# A nanobody against Gin, side chain by side chain

Let's begin with a glutamate. It sits in a loop of our target, the inhibitor of sigma-G Gin from Bacillales, and our starting nanobody surrounds it with hydrogen-bond donors. Every structure and outcome here is computed; none comes from measurement.

Here is the target: MVFCPFCEQGVVCKAKVKRLNKVIFICDECDTVWRTPEINDKVDCEPFDIYMEKYGIRGLWSELEDINRNW

And here is the starting binder: QVQLVESGGGLVQAGGSLRLSCAVSGRTEDIRINGWFRQAPGKEREFVAGINVISGRTYVADSAKGRFTISRDNAKNSVYLQMDSLKPEDTALYYCAARPQGRFGEYPSASEYDYWGQGTQVTVSS

Predicted starting complex, target first:
């Protein structure tokens, strides 16, 4: 498991955004998103809703599939 | 597009227990955080407990720690507040609330919750 370095509360999950067919890494507590598996605090990360807004999609976890906490 | 309906309130003796239920319907997949708030006459609405639907993490206000437990049944889309060792100070109208965002765990702030139920009265007699 990878603990979120941003909020220090959640677990970073590997998931796929269904409508984009893109893999992201997302905290299950604070919704912070990384585009790559290098999970470090506050660098190259953004809120899920901000990430999804670029594609015109609401930042809802129902848009994700293949959610894996043990990647 | 989320509806919340509380039940389970009532009159109970001090030291007793009560379990509140909140039925969540509508676009339930949009909900990240469920919370319980309460409001006594003449006071501001205050946070009691919250649960992150995705992570399962819970937060309980200091006034309720060790006495109240929040839980969720995902299959039934229902949220529960188990209240033990009740005190007259717990007398209030109890509200179920929900919000769609999971950022930074700001569970205690009522202004962050988008959906509210009508409330269920809890009265604790001495």
């Amino acid at each position: 498991m990878v603990f979120c370095p941003f909020c220090e509360q959640g677990v970073v999950c590997k998931a796929k955004v269904k409508r984009l067919n893109k893999v992201i890494f997302i905290c299950d507590e604070c919704d912070t998103v990384w585009r790559t598996p290098e999970i470090n605090d506050k660098v190259d990360c953004e809120p899920f809703d901000i990430y999804m807004e670029k594609y015109g999609i609401r930042g809802l976890w129902s848009e994700l599939e293949d959610i894996n906490r043990n990647w | 597009q989320v509806q919340l309906v509380e039940s389970g309130g009532g009159l109970v003796q001090a030291g007793g227990s009560l379990r509140l239920s909140c039925a969540v319907s509508g676009r339930t997949e949009d909900i990240r955080i469920n919370g319980w708030f309460r409001q006594a006459p003449g006071k501001e609405r205050e946070f009691v407990a919250g649960i992150n639907v995705i992570s399962g993490r819970t937060y309980v206000a200091d006034s309720a720690k060790g006495r109240f437990t929040i839980s969720r049944d995902n299959a039934k889309n229902s949220v529960y507040l188990q209240m033990d060792s009740l005190k007259p100070e717990d007398t209030a109208l109890y509200y179920c609330a929900a919000r769609p965002q999971g950022r930074f765990g700001e569970y205690p702030s009522a202004s962050e919750y988008d959906y509210w139920g009508q409330g269920t009265q809890v009265t604790v007699s001495s």

Numbering runs sequentially along each chain, without an antibody scheme. Our glutamate is target Glu29, and its partners are Asn52, Ser55 and Tyr59 in the binder's CDR2 loop and Tyr107 in CDR3. We compare each design with the parent, meaning the best design so far.

## 1. N52Y, R103F and F104W

Binder Asn52 hydrogen-bonds to target Glu29 and the Asp28 backbone. In CDR3, Arg103 forms a salt bridge with target Asp49, while Phe104 grazes target Glu29 and Cys30. It is the combination of N52Y, R103F and F104W that we follow here: predicted binding holds, and the parent stays.

Tyr52 rests against target Glu29, Phe103 bonds to it backbone to backbone, and Trp104 meets target Phe6, Cys7 and Cys30. The added packing may offset the lost polar contacts.

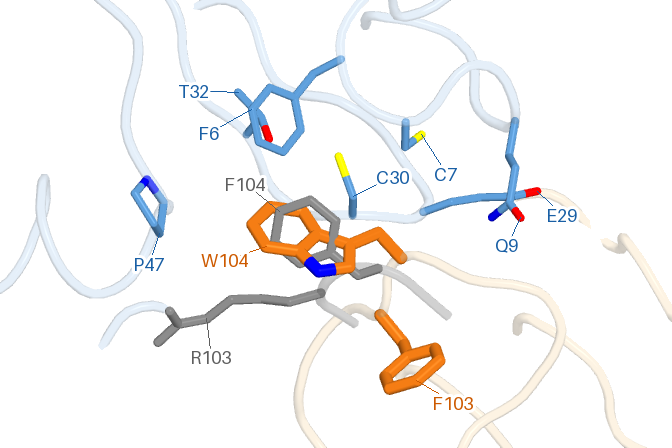
F104W and R103F, with old side chains gray, new ones orange, and target residues including Phe6, Glu29 and Cys30 blue. Each close-up shows one of several predicted models, with close polar atoms joined by dashes; the text counts only contacts that most of the models share.

## 2. R32W, N52Y and R103I

In CDR1, Arg32 pairs with target Asp31 and leans on Trp61. We replace it along with binder Asn52 and Arg103, the partners of target Glu29 and Asp49. For R32W, N52Y and R103I, the affinity prediction is sharply down, so we keep the parent.

No reliable pose emerges. Losing positive charge beside an acidic surface is a plausible cause, but we cannot single out one mutation.

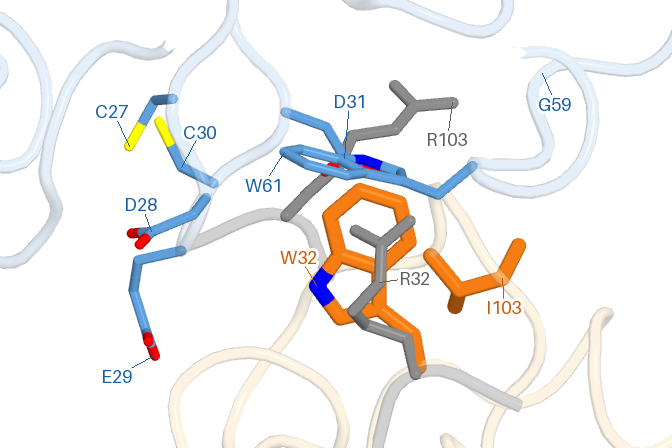
R32W and R103I laid onto the parent's pose, near target Asp28, Asp31 and Trp61.

## 3. N52H

Now we change only binder Asn52, with its bonds to target Asp28 and Glu29. The binder with N52H roughly matches the parent in predicted binding and is not carried forward.

His52 hydrogen-bonds to the backbone of both residues and lies against the glutamate. Its polar ring can apparently stand in for the amide.

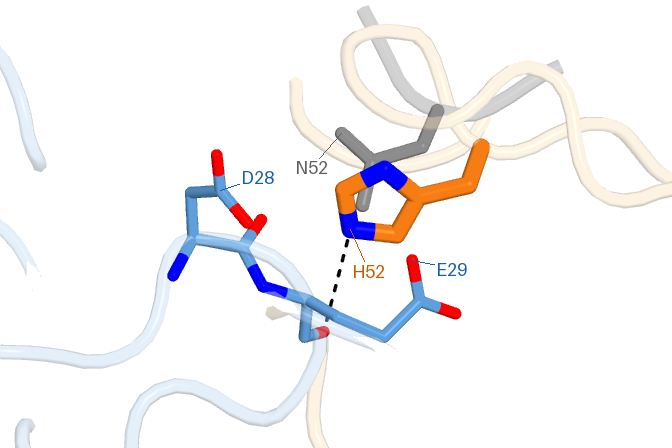
N52H beside target Asp28 and Glu29.

## 4. R103F

What about binder Arg103 alone, and its salt bridge to target Asp49? By prediction, R103F probably makes little difference to binding, so the parent stands.

Phe103 makes a backbone hydrogen bond with target Glu29, while binder Tyr107 loses its bond to that residue. The salt bridge seems dispensable.

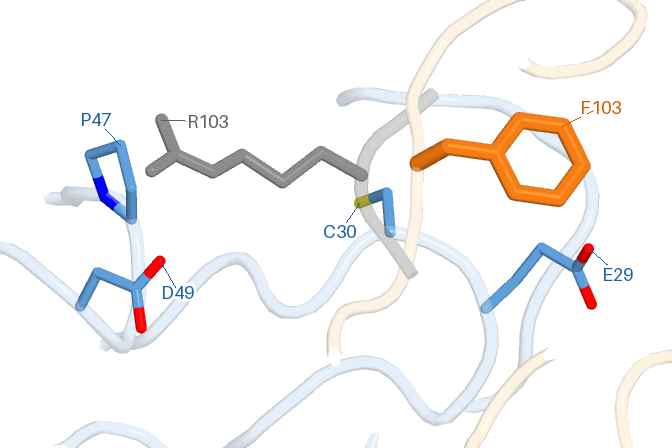
R103F with target Glu29, Cys30, Pro47 and Asp49.

## 5. Q101N

Gln101, in CDR3, only brushes target Asp49. Here's what Q101N does: it leaves predicted affinity about the same, and we keep the glutamine.

The shorter amide skims target Asp31, Asp49 and Gly59. Presumably, trading one glancing contact for others changes little.

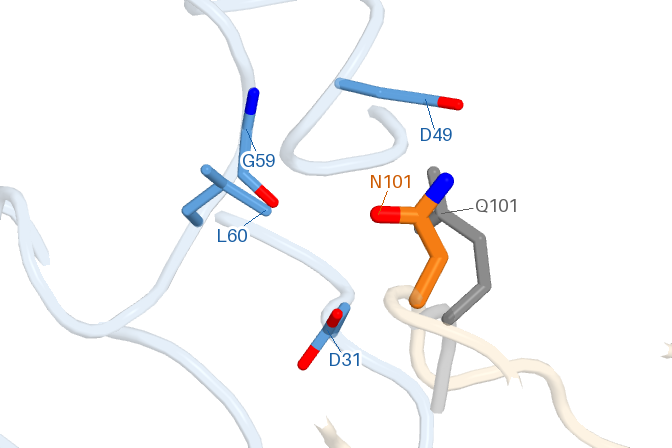
Q101N among target Asp31, Asp49, Gly59 and Leu60.

## 6. D30P

Asp30, in CDR1, makes faint contact with target Leu60. It is D30P that concerns us here, and predicted binding worsens. The aspartate stays.

We have no trustworthy pose to inspect. Proline restricts the backbone and removes its amide hydrogen, which may disturb the loop.

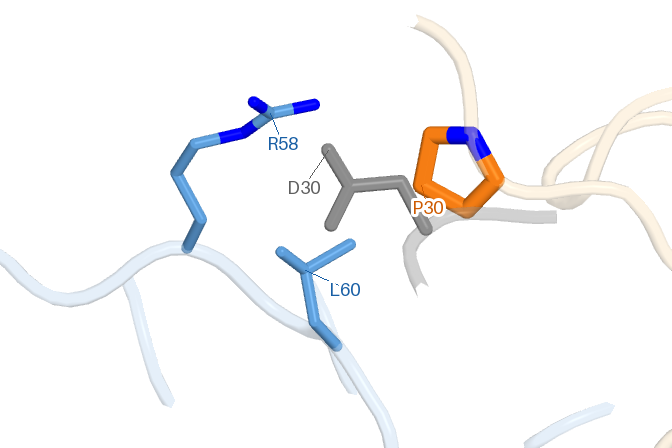
D30P near target Arg58 and Leu60.

## 7. Y59M

Binder Tyr59 offers its hydroxyl to target Glu29. For Y59M, the affinity prediction comes back flat, and the parent remains.

Met59 finds no lasting contact, but binder Ile54 and Arg57 settle against target Asp28 and Glu29, respectively. Those neighbours may compensate for the missing hydrogen bond.

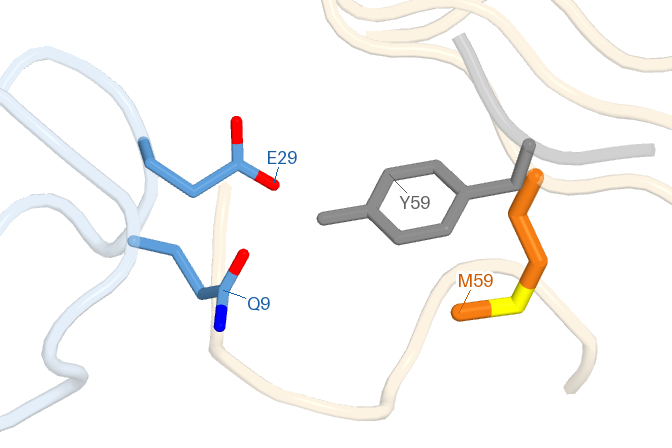
Y59M with target Gln9 and Glu29.

## 8. S109P

Ser109, in CDR3, has no regular partner on the target. The binder with S109P is predicted to be level with the parent, which we retain.

Pro109 also stays off the target. Elsewhere, the bridge to target Asp49 and some bonds to target Glu29 disappear, while bonds to Gln9 and Asp31 form, perhaps evening things out.

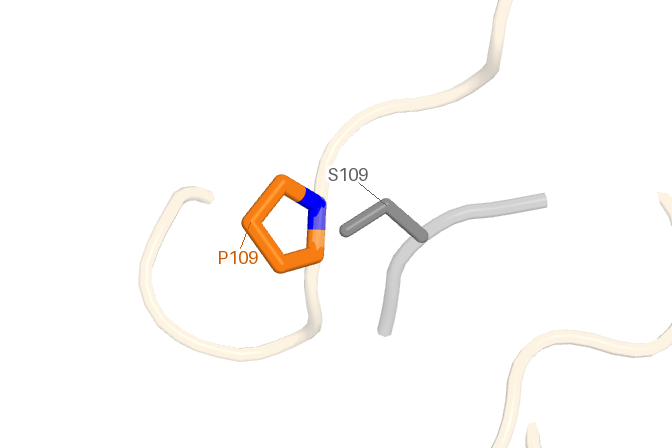
S109P, with no target residue close enough to draw.

## 9. R32K, G102I and F104W

Binder Arg32 touches target Asp31 and Trp61, while Gly102 and Phe104 hardly reach the target around Cys30. Together, R32K, G102I and F104W are expected to improve binding. This becomes our parent.

Lys32 keeps the Asp31 salt bridge and hydrogen-bonds to the target's Asp28 backbone. Ile102 covers target Cys30, and Trp104 lies against target Phe6 and Pro47 while hydrogen-bonding to Thr32. Fuller packing with the charge preserved is a likely explanation, though the credit belongs to the set.

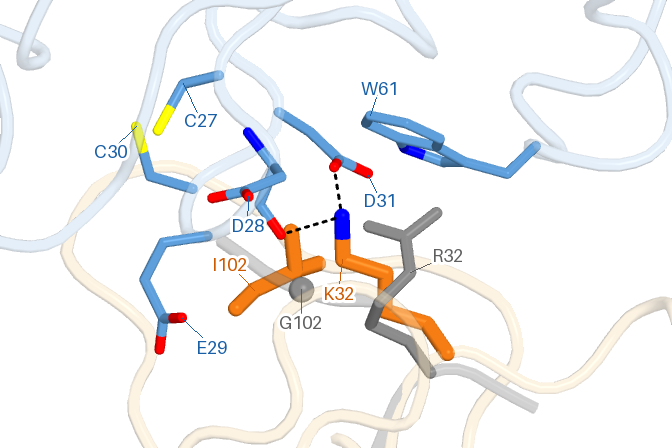
R32K and G102I with target Asp28, Cys30, Asp31 and Trp61.

## 10. R57Y

In this parent, CDR2's Arg57 bonds to the target's Gln9 backbone and forms a salt bridge with target Glu29. Here's what R57Y does: it keeps computed affinity essentially unchanged. Arginine stays.

Tyr57 nestles against both residues and hydrogen-bonds to Gln9, which may make up for the lost charge pair.

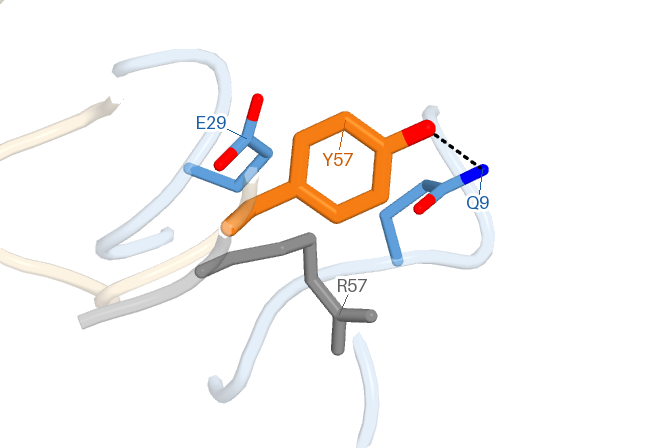
R57Y beside target Gln9 and Glu29.

## 11. V53T

Val53 sits in CDR2 without any persistent target contact. It is V53T whose consequences we consider now: predicted binding improves, and we carry it forward.

Thr53 has no steady partner either, so the contacts don't explain the gain. Its hydroxyl might influence the loop's shape or solvation.

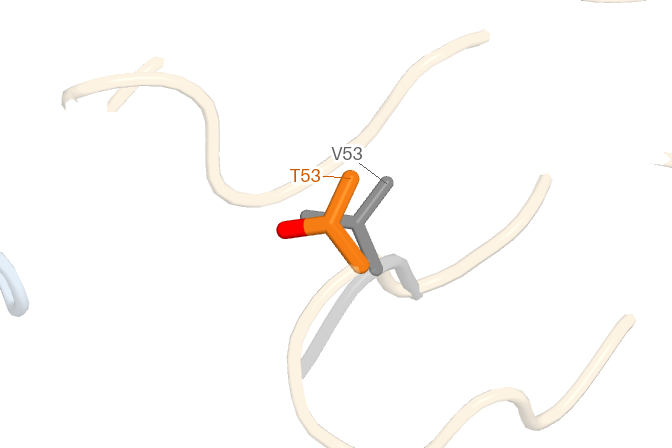
V53T, with no target residue within drawing distance.

## 12. K32R, N52R and I102A

Binder Lys32 engages target Asp28 and Asp31, Asn52 engages target Asp28 and Glu29, and Ile102 covers target Cys30 and Asp31. With K32R, N52R and I102A, the affinity prediction points down. We keep the parent.

Arg32 preserves the lysine's bonds, Arg52 gains a salt bridge to target Glu29, and Ala102 retains the isoleucine's partners. However, binder Trp104 shifts from target Phe6 and Thr32 toward Cys7 and Gln9. That shift, or alanine's smaller surface, may outweigh the new charge pair.

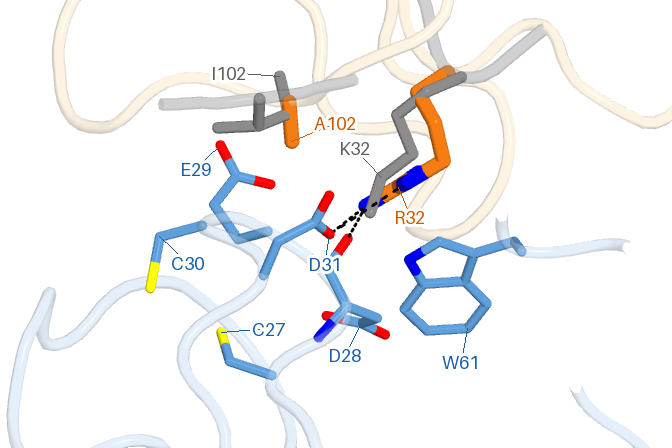
K32R and I102A with target Asp28, Cys30, Asp31 and Trp61.

## 13. N52S

We return to binder Asn52, which links target Glu29 and the Asp28 backbone. The binder with N52S is predicted to fall far short of the parent, and we set it aside.

Its placement on the target is uncertain. Since histidine is tolerated here in the starting binder, serine may simply be too short to reach these partners.

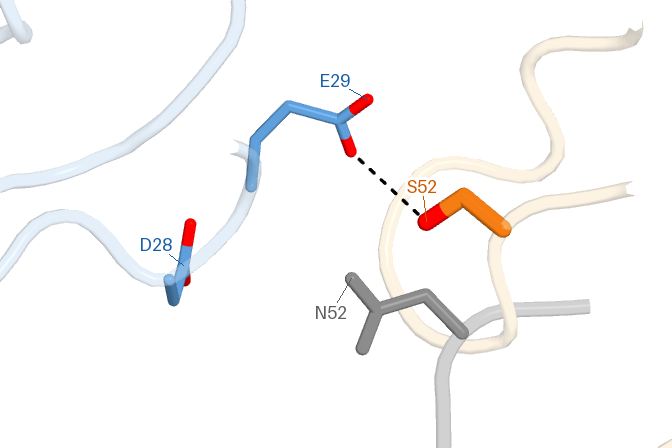
N52S near target Asp28 and Glu29.

## 14. K32Y

Binder Lys32 presents its charged tip to target Asp31 and the Asp28 backbone. K32Y is expected to impair binding severely, so lysine stays.

There is no dependable pose, just as in the design containing Trp32. This time the mutation stands alone, suggesting that this acidic spot needs a flexible, positive side chain and accommodates an aromatic ring poorly.

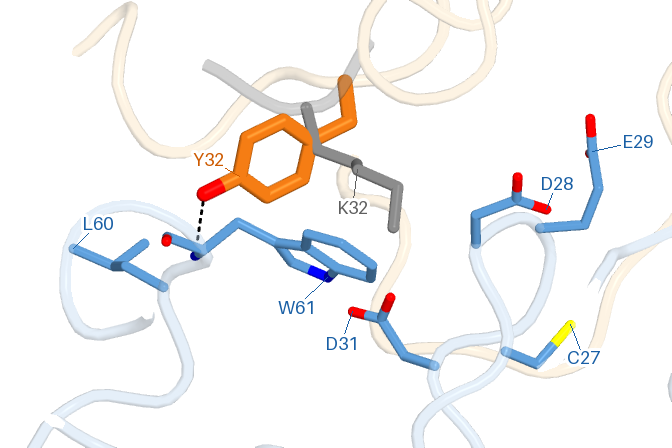
K32Y with target Asp28, Asp31, Leu60 and Trp61.

## 15. K32R, I102G and W104F

Binder Lys32 and Ile102 meet the target around Asp31, while Trp104 contacts target Phe6, Thr32, Glu46 and Pro47. Here's what restoring the starting residues with K32R, I102G and W104F does: it lowers predicted affinity. The parent stands.

Arg32 keeps the polar bonds and adds contact with target Trp61, but Gly102 and Phe104 scarcely touch the target. Lost CDR3 packing therefore looks the likelier cause.

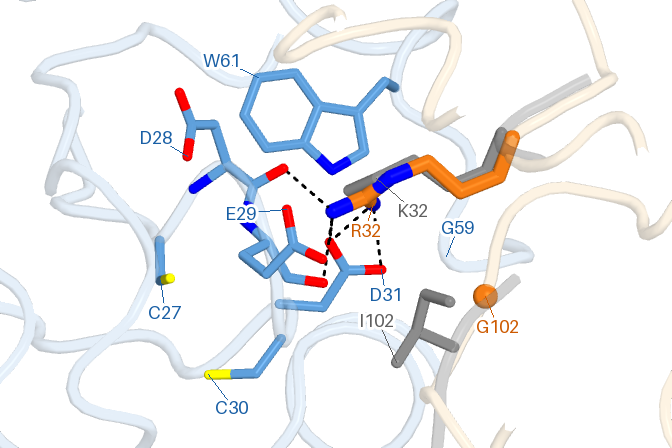
K32R and I102G with target Cys30, Asp31 and Trp61.

## 16. P100L

Pro100, in CDR3, lightly touches target Arg58 and Leu60. It is P100L that we examine here: predicted binding improves greatly, and we adopt it.

Leu100 touches the same residues just as lightly, and binder Gln101 loses a hydrogen bond to target Arg58. The contacts leave this gain unexplained. Releasing proline's backbone constraint may let CDR3 sit more comfortably.

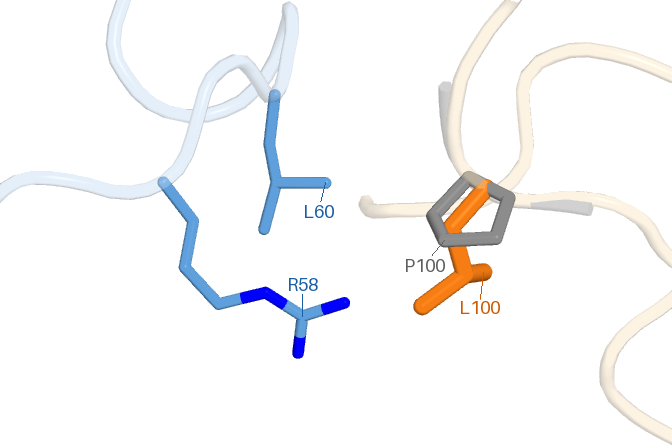
P100L beside target Arg58 and Leu60.

## What this target wants

Our best design carries R32K, V53T, P100L, G102I and F104W. It is predicted to bind far better than the starting nanobody, with a confidently modelled interface.

Here is its sequence: QVQLVESGGGLVQAGGSLRLSCAVSGRTEDIKINGWFRQAPGKEREFVAGINTISGRTYVADSAKGRFTISRDNAKNSVYLQMDSLKPEDTALYYCAARLQIRWGEYPSASEYDYWGQGTQVTVSS

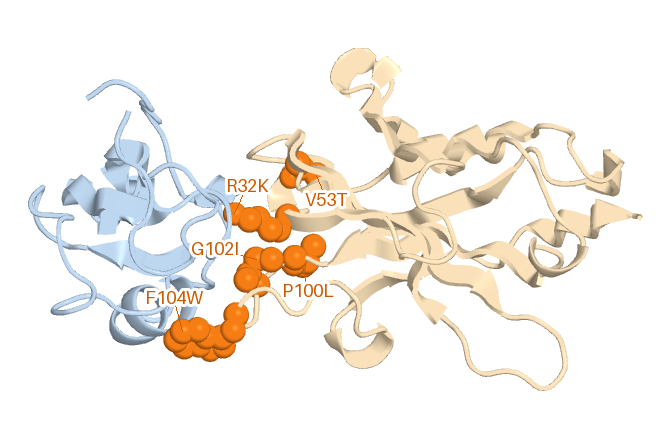
The final complex, with the target pale blue, the binder pale orange and the mutated side chains as orange spheres.

So what do the predictions favor? They favor a positive side chain at binder position 32, facing target Asp31, and a hydrogen-bonding residue with enough reach at 52, such as asparagine, facing target Asp28 and Glu29. Binder Ser55, Arg57 and Tyr59 complete the glutamate's surroundings, with some room for substitution at 57 and 59.

In CDR3, they favor hydrophobic bulk, tested in combination: isoleucine at 102 over target Cys30 and Asp31, with tryptophan at 104 against target Phe6 and Pro47. They also favor binder Thr53 and especially Leu100, although neither makes much direct contact.

They argue against proline at binder position 30, an aromatic ring at 32, serine at 52, and shrinking 102 and 104 together.